Mutating a nanobody against a Vibrionaceae phage baseplate protein

The target is a phage baseplate protein from Vibrionaceae, possibly a single domain of it: MIAIDPESGRTVTGEAALLCRFKKILTTVPTSRAKRREVGNRALSLLGKRQTPTTAMIVQNLTLEALSLPVNGLTEFTATRCQANPTKTGFEVAVYGIWQGRTLTLTGAL

The starting nanobody, numbered sequentially along its chain: DVQLVESGGGLVQPGGSLRLSCAASESISGVFGLAWYRQGPGEQRELVAVINSLGSTYYADSVKGRFTISRDNAKNMVYLLMSNLRPEDTAVYYCNRLGRGPWGQGTQVTVSS

The predicted pose of the binder on its target:
Amino acid sequence: MIAIDPESGRTVTGEAALLCRFKKILTTVPTSRAKRREVGNRALSLLGKRQTPTTAMIVQNLTLEALSLPVNGLTEFTATRCQANPTKTGFEVAVYGIWQGRTLTLTGAL
Amino acid sequence: DVQLVESGGGLVQPGGSLRLSCAASESISGVFGLAWYRQGPGEQRELVAVINSLGSTYYADSVKGRFTISRDNAKNMVYLLMSNLRPEDTAVYYCNRLGRGPWGQGTQVTVSS
């Protein structure tokens, strides 16, 4: 897997590239345009709501949904569980899964 | 968007059981998360239960241990088995993709003696 690190502008590979793509998709607001409606993470619509256990559960499921959509480019990572913990401004997300036969945890902030 | 049609509501006595059905207009095998919501009189719509493609389920605290969500991808159906019903469960019940797409008309559940 290959990606561009948005902070350095350099090409990264392997696990670093996977994490870069995850963080990009995690924070990409889905557009209303039909051709790109599936791109991104619908969980971002929940950031202005109360930080309840129910909201966290929805964030977890919408993040897993985003990872399951081929258009988001992360389907080689087999997610098995997601945990979303409230923060002052949103959520800290941890997604547990397997990539290329290895157990990995992908983390990011919403 | 997948259209979802709710059915199976009715009048039931407290402590009774009811099974709600949600028929999808097309295949749900590619749909990750499916959910039941409910809206009681004068209340906001609230999440009741979720089932995802990984087989994981989630329940609102008010229904844990009493309700069971399930999905049958081959039949394009989602179910909500409700047991030990209480008057507080009186609501219109909706099936939805965690807020994606249009809401159906719902199915009325009334728990009353």

All structures and binding outcomes here come from computation, and none is measured.

Problem: What does G99D, in the nanobody's CDR3, do to the starting design?

Solution: It is expected to hurt, so the start remains the running best. G99 only grazes the target's R42. Aspartate forms no salt bridge with that arginine and merely brushes the target's S45 and L62. A charge left unpaired near a leucine may be the cost.

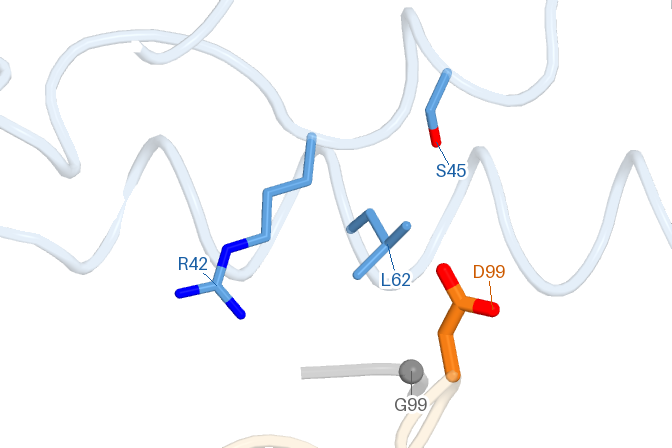
G99D near the target's R42, S45 and L62, with the old side chain gray, the new one orange and target residues blue. The close-ups each come from a single predicted structure, whose polar contacts are dashed; the text follows the consensus of the predictions, so the two can differ.

Problem: How does Y58W fare in CDR2?

Solution: It outperforms the start in silico and becomes the running best. Tyrosine rests against the target's M57 and N61, while tryptophan lies against M57 and T54. The larger ring probably covers this helical surface better, and methionine is a good partner for an aromatic face.

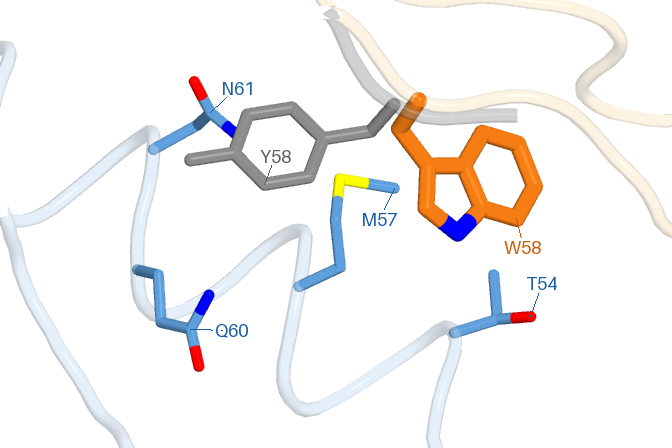
Y58W with the target's T54, M57, Q60 and N61.

Problem: What happens with L54N/W58Y, both in CDR2?

Solution: The pair underperforms badly in silico and is dropped. The nanobody's L54 sits against the target's T80 and its W58 against T54 and M57, but the variant has no reliable pose. Since the starting design docks with Y58, suspicion falls on replacing the nonpolar leucine with a polar amide.

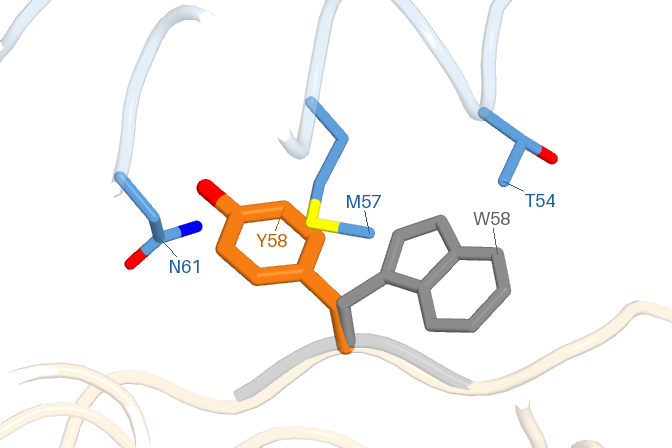
W58Y, overlaid on the earlier pose, with the target's T54, M57 and N61.

Problem: What is the effect of G33A in CDR1?

Solution: This mutation is expected to help, and it joins Y58W in the running best. Glycine has no stable contact with the target, whereas alanine lightly touches the target's N61. The methyl group may fill a small gap or stiffen the loop.

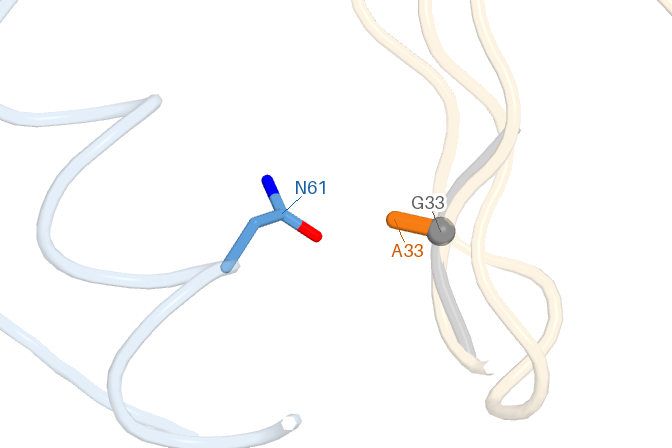
G33A beside the target's N61.

Problem: How does the design respond to L54E in CDR2?

Solution: The mutation is expected to hurt severely and is not kept. Leucine's contact with the target's T80 gives way to a complex that cannot be placed with confidence. Glutamate is costly to strip of water, so this isolated change suggests that the site needs a nonpolar side chain.

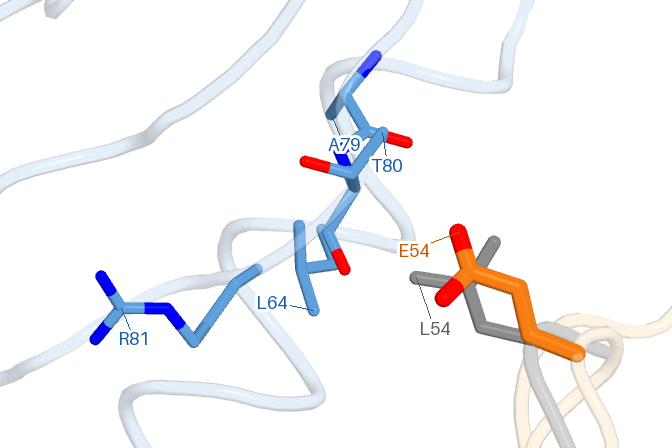
L54E, overlaid on the earlier pose, with the target's L64, A79, T80 and R81.

Problem: What does V31F do in CDR1?

Solution: In silico it is roughly neutral, and V31 stays. Neither valine nor phenylalanine makes lasting contact with the target, although the nanobody's A33 settles more closely against the target's N61. A larger hydrophobic group presumably adds little when it reaches no partner.

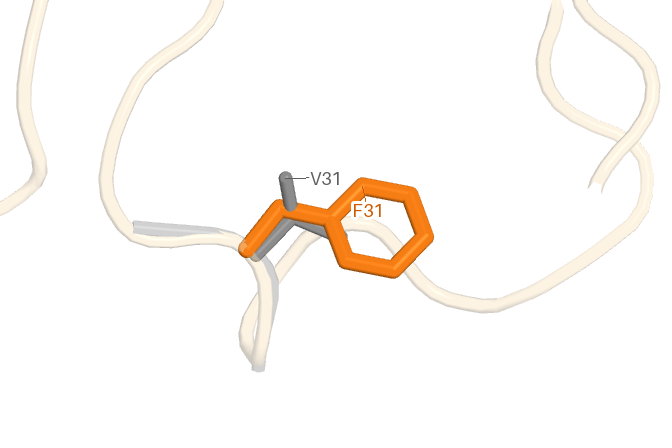
V31F, with no target residue near enough to draw.

Problem: What comes of V31K/G99A, which alters CDR1 and CDR3 together?

Solution: The pair outperforms the running best in silico, and both mutations carry forward. Unlike valine, K31 reaches the target's L69, probably using the hydrocarbon part of its side chain. Position 99 goes from grazing the target's R42 to making a backbone hydrogen bond with it, while the nanobody's R97 loses such a bond.

The nanobody's F32 also shifts, leaving the target's L64 for L69 and gaining a backbone hydrogen bond to S68. Its D1 comes near the target's like-charged E38. Neither mutation is tested alone, so the credit cannot be divided.

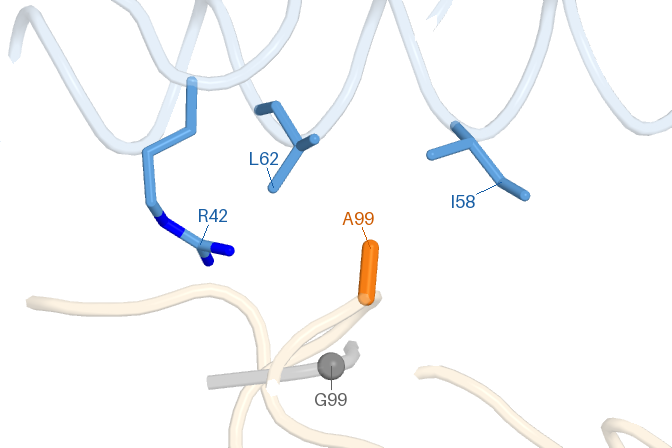
G99A with the target's R42, I58 and L62.

Problem: What follows from N52Q in CDR2?

Solution: A large loss in silico rules it out. N52 nestles against the target's N61 and hydrogen bonds to it, but with glutamine no dependable pose emerges. The amide is the same, only one carbon farther out, which suggests that this contact needs a precise reach.

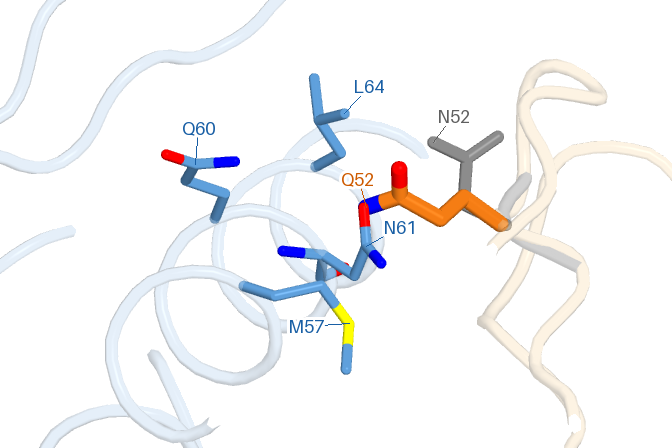
N52Q, overlaid on the earlier pose, with the target's M57, Q60, N61 and L64.

Problem: How does R97V fare in CDR3?

Solution: It underperforms in silico, so arginine stays. R97 forms salt bridges with the target's E38 and E65, despite lying near the positive R42. Valine only skims R42 and E65. In CDR1, K31 leaves the target's L69, and the backbone hydrogen bond to S68 passes from F32 to K31. The lost charge pairing is the likeliest cause.

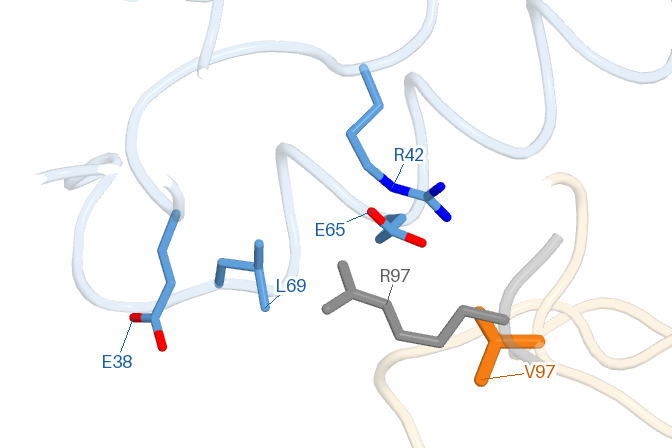
R97V with the target's E38, R42, E65 and L69.

Problem: What about R97G, which removes that side chain entirely?

Solution: This is expected to hurt as well and is set aside. Glycine gives up the salt bridges and holds no steady contact, and the nanobody's F32 loses its bond to the target's S68. The nanobody's R100 pairs with the target's E65 instead, but apparently cannot make up the loss.

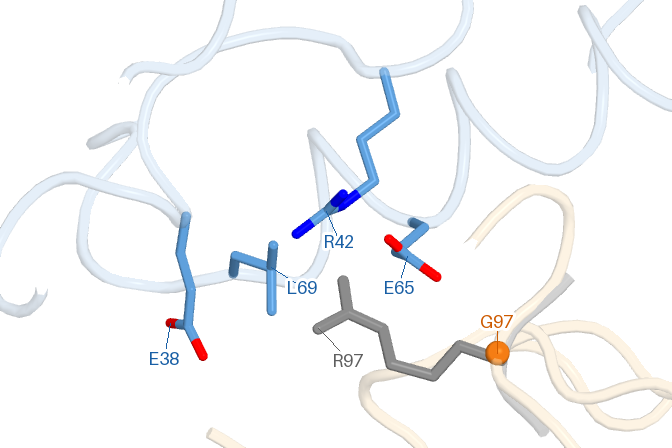
R97G with the target's E38, R42, E65 and L69.

Problem: And R97S, which puts a small polar group there?

Solution: It underperforms by a wide margin in silico, leaving the running best unchanged. S97 makes a backbone hydrogen bond to the target's R42 but cannot replace the salt bridges. The nanobody's R100 again pairs with E65, and K31 takes over the S68 bond from F32. A33 also loses its backbone hydrogen bond to the target's E65, which may help explain the steeper fall.

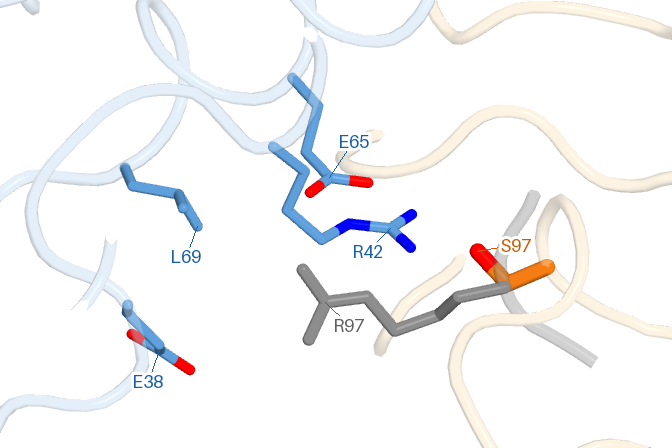
R97S with the target's E38, R42, E65 and L69.

Problem: What does A33G/L54N do across CDR1 and CDR2?

Solution: Together they are expected to hurt greatly, and neither is kept. In the running best, A33 sits against the target's N61 and bonds through the backbone to E65, while L54 fits against the target's L64, A79 and T80. The variant finds no trustworthy pose. Earlier designs dock with G33, whereas every polar replacement of L54 loses the pose, so L54N is probably the larger problem.

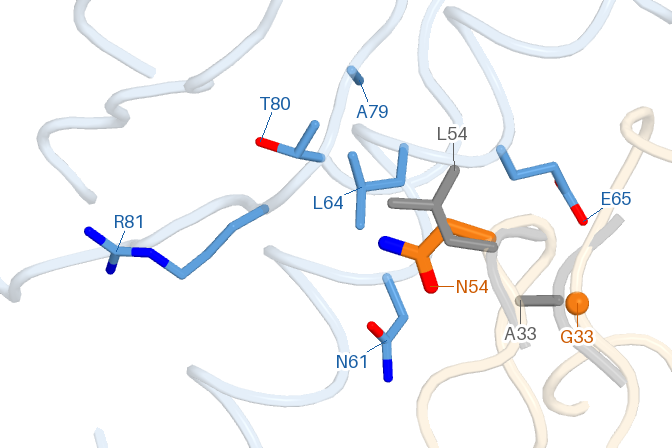
A33G/L54N, overlaid on the earlier pose, with the target's N61, L64, E65, A79, T80 and R81.

Problem: What is the effect of R100Q in CDR3?

Solution: It performs about equally in silico, so R100 remains. Arginine here makes only glancing contact with the target's R42, and glutamine hydrogen bonds to it. The new bond may simply replace one with water, for little net gain.

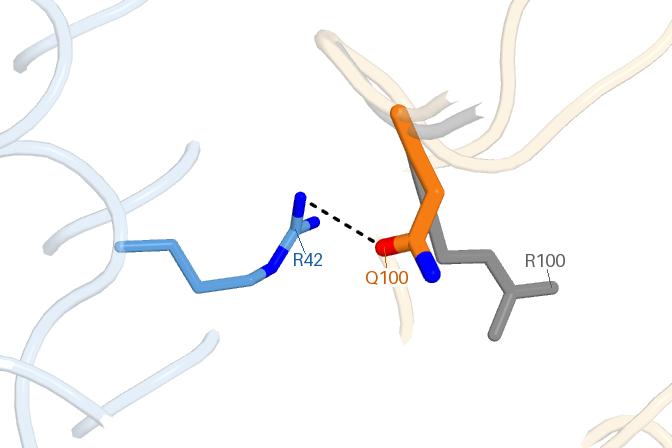
R100Q beside the target's R42.

Problem: What happens when R97A/R100Q removes both of these CDR3 arginines?

Solution: The variant falls far behind in silico and is discarded. A97 and Q100 only brush the target's R42, and the R97 salt bridges are gone. The nanobody's K31 pairs with the target's E38, but F32 loses its bond to S68 and A33 its close fit against N61. R100Q alone is neutral, which points to R97A, although losing R100 as a substitute partner for E65 may add to the damage.

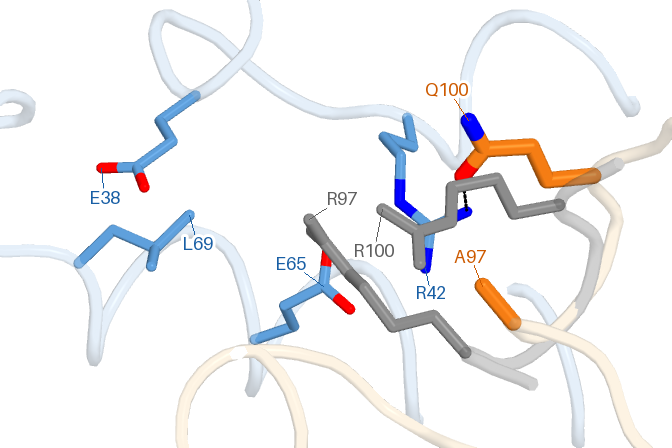
R97A/R100Q with the target's E38, R42, E65 and L69.

Problem: How does the much bulkier A99W fare in CDR3?

Solution: It is expected to make little difference, and A99 stays. Tryptophan keeps the backbone hydrogen bond to the target's R42, adds a hydrogen bond to S45, and lies against L46, K49, I58 and L62. These contacts do not explain the flat result. They do show room for bulk, suggesting that aspartate's earlier trouble comes from charge rather than size.

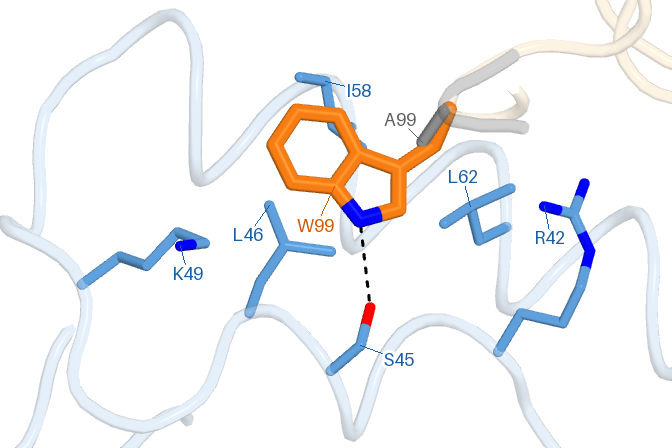
A99W with the target's R42, S45, L46, K49, I58 and L62.

Problem: What does F32Y do in CDR1?

Solution: The variant roughly matches the running best in silico and is not adopted. Tyrosine keeps the contact with the target's L69 and the backbone hydrogen bond to S68, but no longer rests against E65. Its hydroxyl finds no target partner, so the two rings seem to do much the same job.

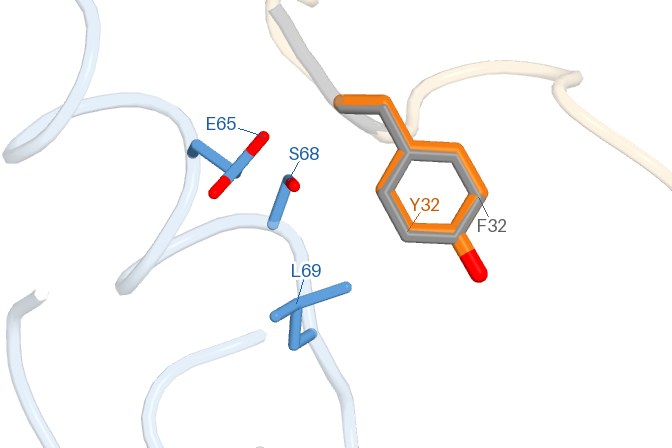
F32Y with the target's E65, S68 and L69.

Problem: What comes of N52S in CDR2?

Solution: It is expected to hurt a great deal, so N52 is retained. Asparagine's snug, hydrogen-bonded contact with the target's N61 gives way to an uncertain pose. With both the shorter serine and the longer glutamine faring so poorly, the site appears to need asparagine's particular length and shape.

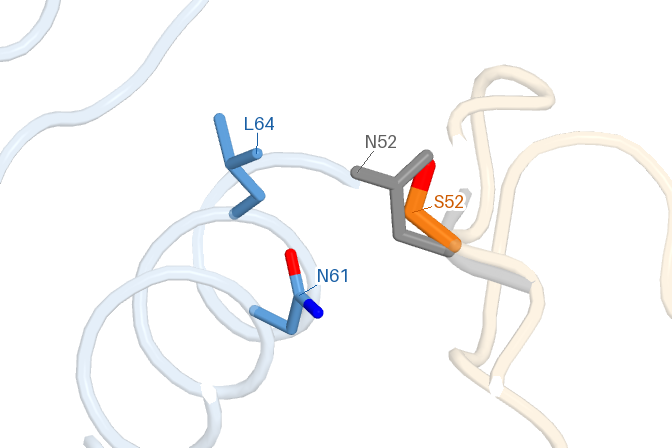
N52S, overlaid on the earlier pose, with the target's N61 and L64.

The best design overall carries V31K/G33A/Y58W/G99A. It far outperforms the start in silico, and its interface is predicted with confidence.

Its sequence is: DVQLVESGGGLVQPGGSLRLSCAASESISGKFALAWYRQGPGEQRELVAVINSLGSTWYADSVKGRFTISRDNAKNMVYLLMSNLRPEDTAVYYCNRLARGPWGQGTQVTVSS

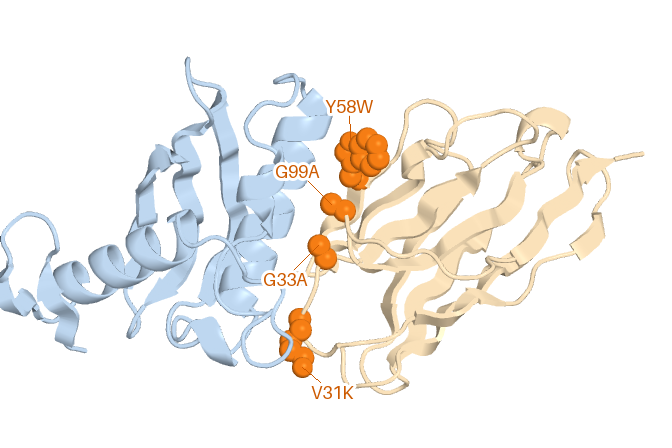
The final complex, with the target pale blue, the nanobody pale orange and side chains that differ from the start as orange spheres.

The predictions favor a binder that covers the target's helical surface from M57 to S68, anchored by a few specific side chains. In CDR2, they call for asparagine at 52 to hydrogen bond with the target's N61, and leucine at 54 against L64, A79 and T80. At 58, tryptophan is preferred to tyrosine, joining the nanobody's V50 against the target's M57.

In CDR3, the predictions favor arginine at 97 to pair with the target's E38 and E65. The nanobody's L98 lies against the target's I58 and L62, and both L98 and A99 make backbone hydrogen bonds to R42. Position 99 accepts alanine or tryptophan, and 100 accepts arginine or glutamine. In CDR1, alanine beats glycine at 33, and either phenylalanine or tyrosine serves at 32 beside the target's L69. K31 also meets L69, though its benefit is seen only together with A99. The framework's D1 pairs with the target's R37, a contact no step tests directly.

The changes to avoid are polar or acidic replacements at 54, a longer or shorter side chain at 52, loss of the positive charge at 97, and aspartate at 99. Extra contacts alone do not guarantee better predicted binding.